# Editing a minibinder against an HD domain-containing protein

The target is an HD domain-containing protein from Eubacteriales.

Target sequence: MERINKIINSQEYIDWLSKINQSEKNRIFCGHSFSHLLDVARIMYLETLTKGYDYSQELVYSAALLHDIGRSIEYSAGADHAREGAVIAKKLLEDAGFSRHEVDEITLAIANHNAKDTSHTLSQLLQFADKKSRNCFLCSAQAQCNWKQQDKNMEVTL

Starting binder sequence: SLIARFNTIINNIMAIAAKDGIVKTKEEFRKYLKGISKDELAKIVKDNDLDDFLKDPEKDVPALYEYIKSLSDEQIDKFWDIQHDPS

Predicted complex (target, then binder):
Amino acid sequence: MERINKIINSQEYIDWLSKINQSEKNRIFCGHSFSHLLDVARIMYLETLTKGYDYSQELVYSAALLHDIGRSIEYSAGADHAREGAVIAKKLLEDAGFSRHEVDEITLAIANHNAKDTSHTLSQLLQFADKKSRNCFLCSAQAQCNWKQQDKNMEVTL
Amino acid sequence: SLIARFNTIINNIMAIAAKDGIVKTKEEFRKYLKGISKDELAKIVKDNDLDDFLKDPEKDVPALYEYIKSLSDEQIDKFWDIQHDPS
């Protein structure tokens, strides 16, 4: 996982993450810290192995660790964080030497991670892992959360 | 930019109002933000260190007030939607 580690250790990635953390200073709902992104990566790769998909660990972790990077622009400009995140991720991935196919797969997953009807397998894995990463049983804002009660994670399953 | 800083502050005001139980619905947030006085705005900014996002609070807080009063219902609703999306 040399290439994704170059990205997450870069000042550019750290600066994007810092902007998100600053904007979430008073957020009462689930945050978008690096700890969240890493939880998503681990769950996403576990599901990849369990379902027998042939994605590399670096491909899966790259999608997860980059998927919310556009939230800074959403907070500052009201832009769609999935679309803006895909644009930012494309640059970071290309600069780290990801192939065109890898960049297309990862950026499509990020762009669709809030979409309801995707046939793209990597997007489906990311959406699944993103939802499963949340510890709704501990959330002080559970009653105010827009998720349907049936979608809230009240038990540990992954 | 100054507008980006204002948007960041308004996102935080939304979060604070929700945490304190002042607003529980999108409609309550619209009424809260539209009805906020200059003095109320200055107080919430100061009490929650939101002036840390500003270069010149003496000039920028009055400008923030005018920006808030210029917002449409659709723009205000977007701040609510951003805060209430856990994904």
């Amino acid at each position: 996982m040399e290439r994704i580690n170059k990205i997450i250790n870069s000042q550019e990635y750290i600066d994007w993450l810092s902007k998100i953390n600053q904007s979430e200073k008073n957020r009462i709902f689930c945050g978008h810290s690096f700890s969240h992104l890493l939880d998503v990566a681990r769950i996403m790769y576990l599901e990849t192995l369990t379902k027998g998909y042939d994605y590399s660990q670096e491909l899966v972790y790259s999608a997860a660790l980059l998927h919310d990077i556009g939230r800074s622009i959403e907070y500052s400009a009201g832009a769609d964080h999935a679309r803006e995140g895909a644009v930012i991720a494309k640059k970071l991935l290309e600069d780290a030497g990801f192939s065109r196919h890898e960049v297309d797969e990862i950026t499509l997953a990020i762009a669709n991670h809030n979409a309801k009807d995707t046939s793209h397998t990597l997007s489906q894995l990311l959406q699944f892992a993103d939802k499963k990463s949340r510890n709704c049983f501990l959330c002080s804002a559970q009653a105010q959360c827009n998720w349907k009660q049936q979608d809230k994670n009240m038990e540990v399953t992954l | 930019s100054l507008i980006a800083r204002f948007n960041t502050i308004i996102n935080n005001i939304m979060a604070i109002a929700a945490k304190d139980g002042i607003v529980k619905t999108k409609e309550e947030f619209r009424k809260y933000l539209k009805g906020i006085s200059k003095d109320e705005l200055a107080k919430i900014v100061k009490d929650n260190d939101l002036d840390d996002f500003l270069k010149d609070p003496e000039k920028d807080v009055p400008a923030l007030y005018e920006y808030i009063k210029s917002l449409s219902d659709e723009q205000i609703d977007k701040f609510w939607d951003i805060q209430h999306d856990p994904s």

All structures and binding outcomes here are computed predictions, not measurements.

## Trial 1: lysine 19 to glutamine, asparagine 48 to histidine

Changing binder lysine 19 to glutamine and asparagine 48 to histidine is predicted to impair binding. Gln19, in helix 1, still rests against target Ile28, and His48, in helix 3, keeps the backbone hydrogen bond to target Lys25. The contacts do not explain the decline. The starting design remains the template, the best design so far.

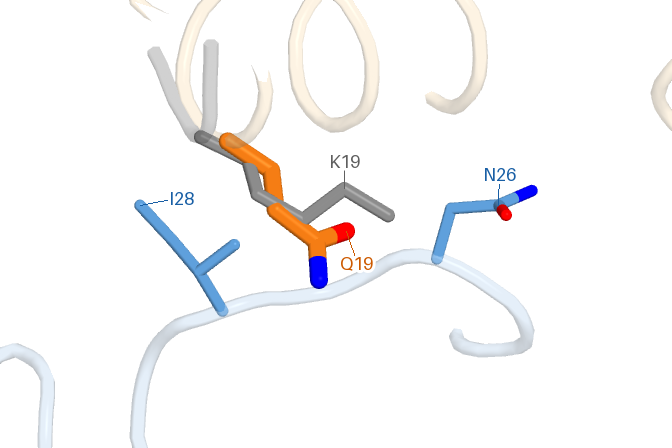
Binder lysine 19 to glutamine near target Asn26 and Ile28, with the old side chain gray, the new one orange and target residues blue. Each close-up shows one of several predicted models, with close polar atoms joined by dashes; the discussion ignores those that don't recur across predictions.

## Trial 2: isoleucine 16 to leucine

Isoleucine 16 to leucine, in helix 1, is predicted to leave binding about the same. Both side chains lie against target Asn26, and their matching size and hydrophobicity probably make them interchangeable here. The template keeps Ile16.

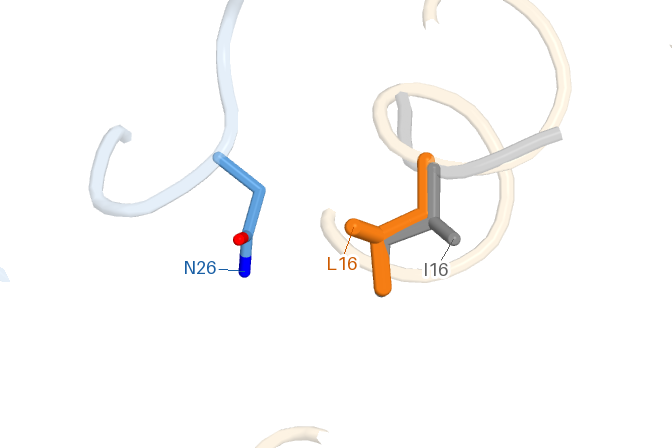
Binder isoleucine 16 to leucine beside target Asn26.

## Trial 3: asparagine 7 to glutamine, lysine 19 to asparagine

Asparagine 7 to glutamine with lysine 19 to asparagine, both in helix 1, is expected to hurt. In the template, Asn7 sits against target Ser76 and hydrogen bonds to its backbone, while Lys19 meets target Ile28. The variant cannot be placed reliably on the target, so its contacts and the cause are uncertain. Both edits are dropped.

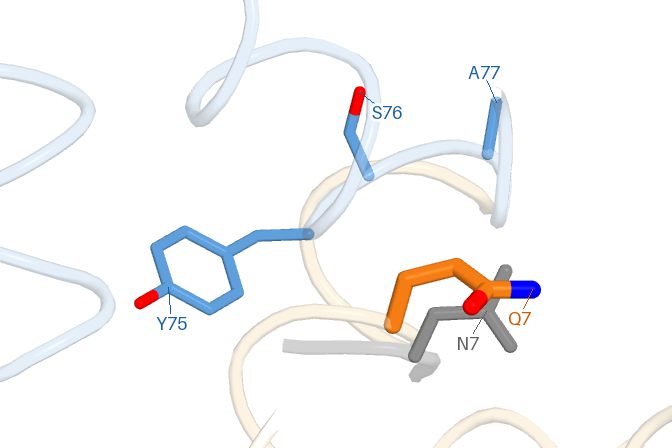
Binder asparagine 7 to glutamine near target Tyr75, Ser76 and Ala77.

## Trial 4: threonine 8 to valine

With threonine 8 to valine, in helix 1, the binder is predicted to bind much more tightly. Thr8 touches only target Ser23, whereas Val8 also reaches Tyr75 and Ser76. Binder Asn11 and His84 gain packing against target Tyr75 and Asn146, respectively. Valine has a methyl in place of threonine's hydroxyl, which likely suits a sheltered spot beside an aromatic ring. This design becomes the template.

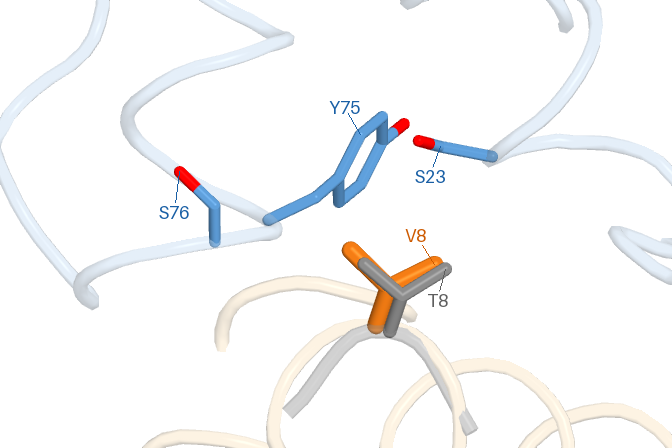
Binder threonine 8 to valine among target Ser23, Tyr75 and Ser76.

## Trial 5: aspartate 85 to leucine

Aspartate 85 to leucine, in the binder's C-terminal loop, is predicted to be harmful. Asp85 forms a salt bridge with target Arg71 and backbone hydrogen bonds to Arg27 and Arg71. Leu85 keeps only the bond to Arg27, and binder Pro86 slips off target Cys30. The salt bridge appears to be worth more than relief from the nearby negative charge of target Glu74. Asp85 stays.

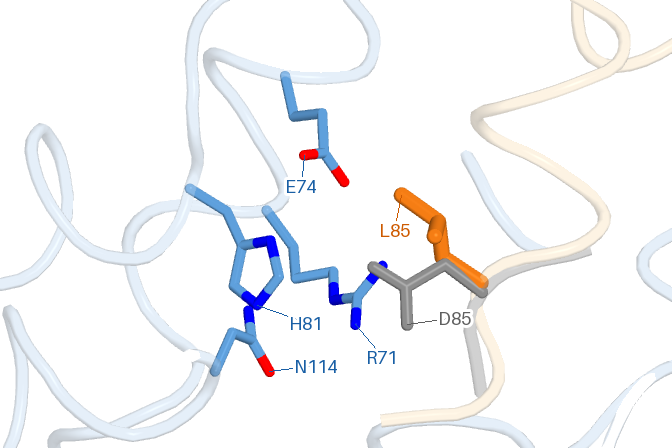
Binder aspartate 85 to leucine near target Arg71, Glu74, His81 and Asn114.

## Trial 6: isoleucine 16 to asparagine, lysine 78 to serine

Combining isoleucine 16 to asparagine with lysine 78 to serine is predicted to impair binding severely. Asn16 still meets target Asn26, but with a smaller, polar side chain. In helix 5, Lys78 lies against target Gly78 and hydrogen bonds to its backbone, while the short Ser78 makes no lasting contact. Either change could be responsible, and neither is kept.

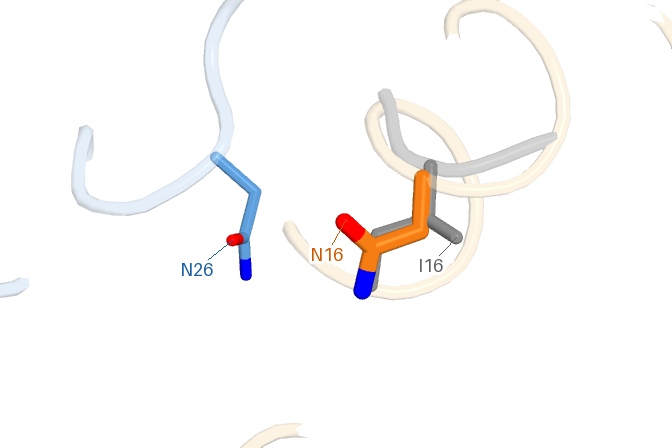
Binder isoleucine 16 to asparagine beside target Asn26.

## Trial 7: asparagine 11 to histidine, lysine 19 to glycine

Asparagine 11 to histidine with lysine 19 to glycine, both in helix 1, is expected to make little difference. His11 stays against target Tyr75 but gives up asparagine's hydrogen bond to that residue's backbone. Gly19, lacking a side chain, only grazes target Ile28. These losses may be cheap, or hidden gains may offset them. The template is unchanged.

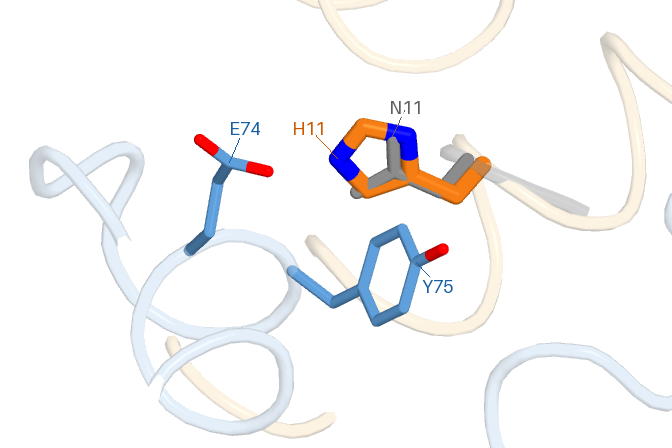
Binder asparagine 11 to histidine near target Glu74 and Tyr75.

## Trial 8: alanine 4 to glutamate, alanine 18 to leucine

Alanine 4 to glutamate with alanine 18 to leucine is expected to help. Both helix 1 alanines hardly reach the target. Glu4 now settles against target Ser76 and Leu18 against Ile28. Binder Gln83 also picks up target Phe29, although Asn11 loses its packing on target Tyr75. The longer side chains plausibly fill gaps, but their separate contributions are unknown. Both enter the template.

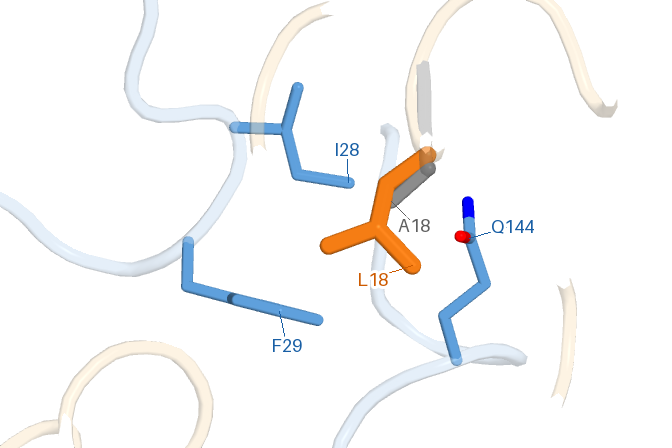
Binder alanine 18 to leucine near target Ile28, Phe29 and Gln144.

## Trial 9: isoleucine 82 to tyrosine, aspartate 85 to glutamine

With isoleucine 82 to tyrosine and aspartate 85 to glutamine, the binder is predicted to bind far more weakly. In helix 5, Ile82 covers target Glu74 and Tyr75. Tyr82 trades Tyr75 for Gly78 and hydrogen bonds to its backbone, apparently displacing binder Lys78. Neutral Gln85 keeps its backbone bonds but cannot form the salt bridge with target Arg71, and binder Ser87 loses its bond to target His32. Both edits may contribute, and both are discarded.

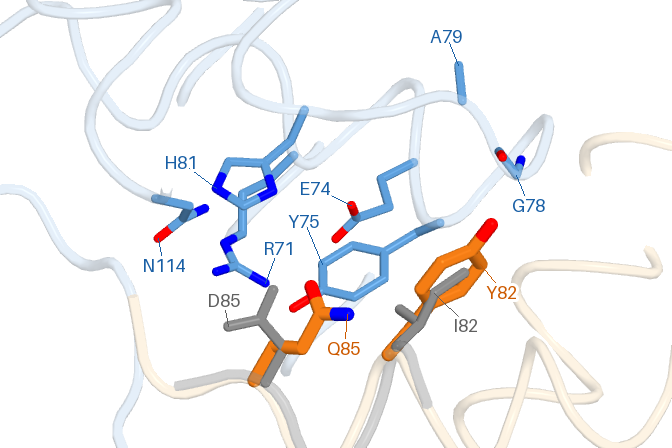
Binder isoleucine 82 to tyrosine and aspartate 85 to glutamine near target Arg71, Glu74, Tyr75 and Gly78.

## Trial 10: alanine 15 to leucine, serine 87 to tyrosine

Alanine 15 to leucine with serine 87 to tyrosine is expected to hurt greatly. In helix 1, Leu15 extends alanine's contact with target Asn26 to Arg27 and Phe29. At the C-terminus, Tyr87 gains target Lys131 but loses serine's hydrogen bonds to His32 and Asn114. Binder Asp85 also loses its salt bridge and its bond to target Arg27. Added bulk at either position may unseat the tail. The template keeps both small residues.

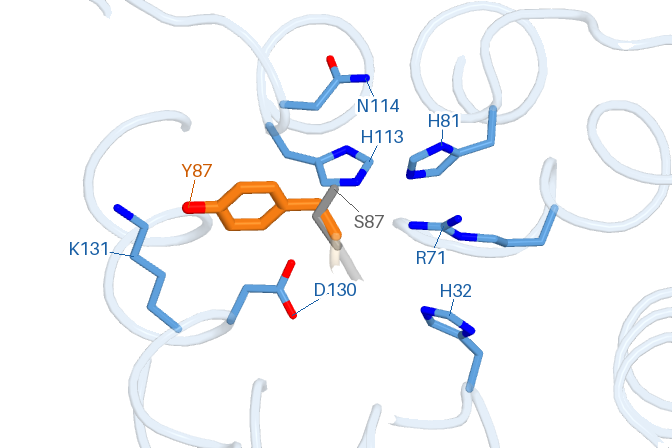
Binder serine 87 to tyrosine among target His32, Arg71, His81, Asn114 and Lys131.

## Trial 11: isoleucine 82 to arginine, glutamine 83 to threonine

Isoleucine 82 to arginine with glutamine 83 to threonine, both in helix 5, is predicted to impair binding. Like tyrosine, Arg82 leaves target Tyr75 for Gly78, and binder Lys78 again loses its hold there. Thr83 adds a side-chain hydrogen bond to target Arg27 but gives up Phe29. The recurring pattern suggests crowding by large residues at position 82, though neither was tested alone. The template stands.

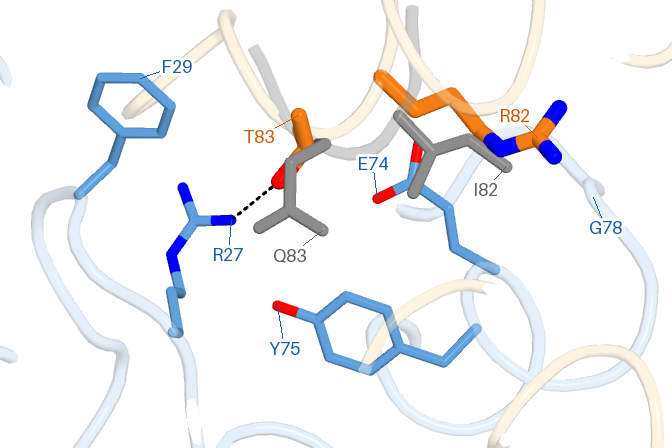
Binder isoleucine 82 to arginine and glutamine 83 to threonine near target Arg27, Phe29, Glu74, Tyr75 and Gly78.

## Trial 12: leucine 18 to tyrosine

Leucine 18 to tyrosine, in helix 1, is predicted to be harmful. Tyr18 keeps target Ile28 and adds Phe29 and Gln144. However, binder Gln83 and His84 lose their packing on target Phe29 and Asn146, respectively, and Asp85 loses its backbone bond to target Arg71. The larger ring may compete with the binder's own C-terminal segment for room. Leu18 is retained.

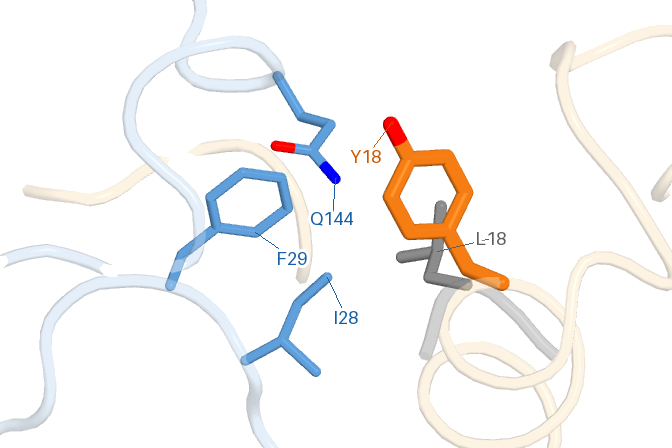
Binder leucine 18 to tyrosine near target Ile28, Phe29 and Gln144.

## Trial 13: lysine 19 to glycine

Lysine 19 to glycine, now alone, is predicted to be harmless but no improvement. Contact with target Ile28 nearly vanishes, so the lysine side chain seems to contribute little. This hints that the partner edits caused the declines in trials 1 and 3, although glutamine and asparagine could carry costs of their own. The template keeps Lys19.

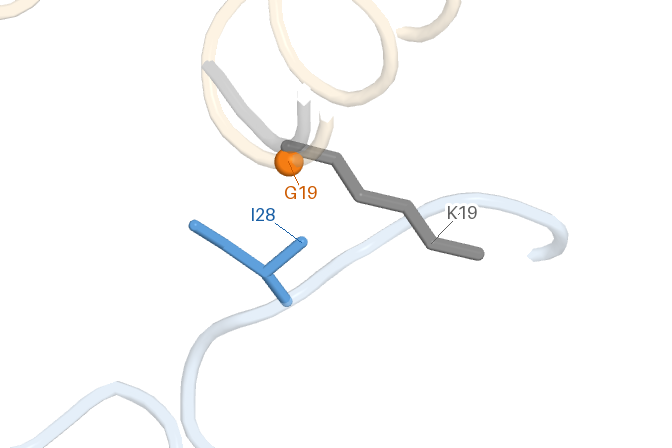
Binder lysine 19 to glycine beside target Ile28.

## Trial 14: asparagine 11 to histidine, asparagine 12 to leucine

Asparagine 11 to histidine with asparagine 12 to leucine, both in helix 1, is predicted to improve binding. His11 swaps a hydrogen bond to the backbone of target Tyr75 for packing against that residue. Leu12 abandons hydrogen bonds to target Ser23 and Asn26 and nestles against Ser23. Binder Ile82 gains target Gly78, while Asn48 loses its bond to target Lys25. Burying polar amides means shedding water, so packing may pay better here. Trials 7 and 13 suggest His11 is roughly neutral, pointing tentatively to Leu12, which was never tested alone. Both join the template.

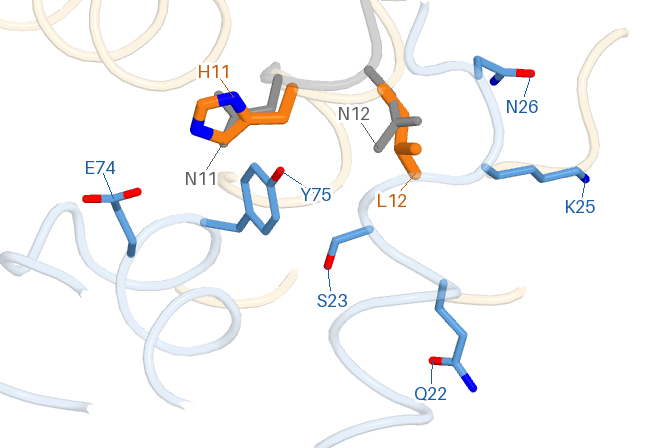
Binder asparagine 11 to histidine and asparagine 12 to leucine near target Ser23, Asn26, Glu74 and Tyr75.

## Trial 15: aspartate 52 to glutamate

Aspartate 52 to glutamate, in a binder loop, is expected to have little effect. Asp52 has no persistent target contact, and the longer Glu52 merely brushes target Lys25, probably too loosely for their opposite charges to matter. The edit is not adopted.

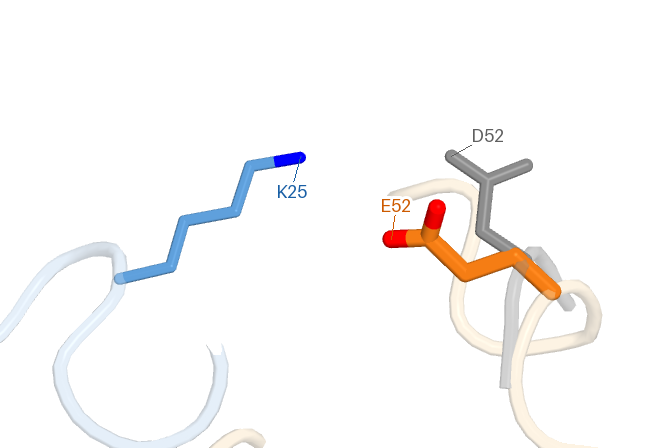
Binder aspartate 52 to glutamate near target Lys25.

## The final design

The best design comes from trial 14 and carries Glu4, Val8, His11, Leu12 and Leu18. It is predicted to bind far more tightly than the starting design, with a confidently modelled interface.

Final binder sequence: SLIERFNVIIHLIMAIALKDGIVKTKEEFRKYLKGISKDELAKIVKDNDLDDFLKDPEKDVPALYEYIKSLSDEQIDKFWDIQHDPS

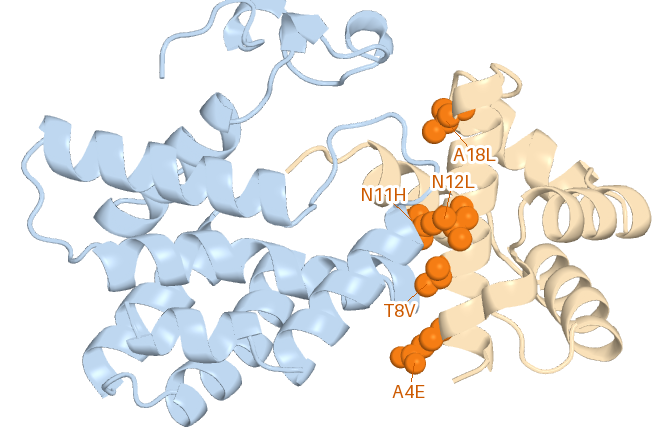
The final complex, with the target pale blue, the binder pale orange and side chains that differ from the start as orange spheres.

## What this target wants from a binder

Along binder helix 1, the predictions favor snug, mostly nonpolar packing. The clearest case is valine at position 8, against target Ser23, Tyr75 and Ser76. Leucines at 12 and 18, against target Ser23 and Ile28, and glutamate at 4 have support from paired edits. Binder Asn7 retains its hydrogen bond to the backbone of target Ser76. Position 16 accepts isoleucine or leucine, while 11, 19 and 52 show some latitude.

At the binder's other end, the predictions favor a negative charge at 85 for target Arg71. Paired edits also suggest keeping Lys78 long enough to reach target Gly78, a compact hydrophobic Ile82 against target Glu74 and Tyr75, and a small polar Ser87 for target His32 and Asn114.

They disfavor neutralizing Asp85 or placing tyrosine at 18 and, less certainly, adding bulk at 15, 82 or 87. On this target, a side chain's new contacts are not expected to help if they cost the binder its existing hold through helix 5 and the tail.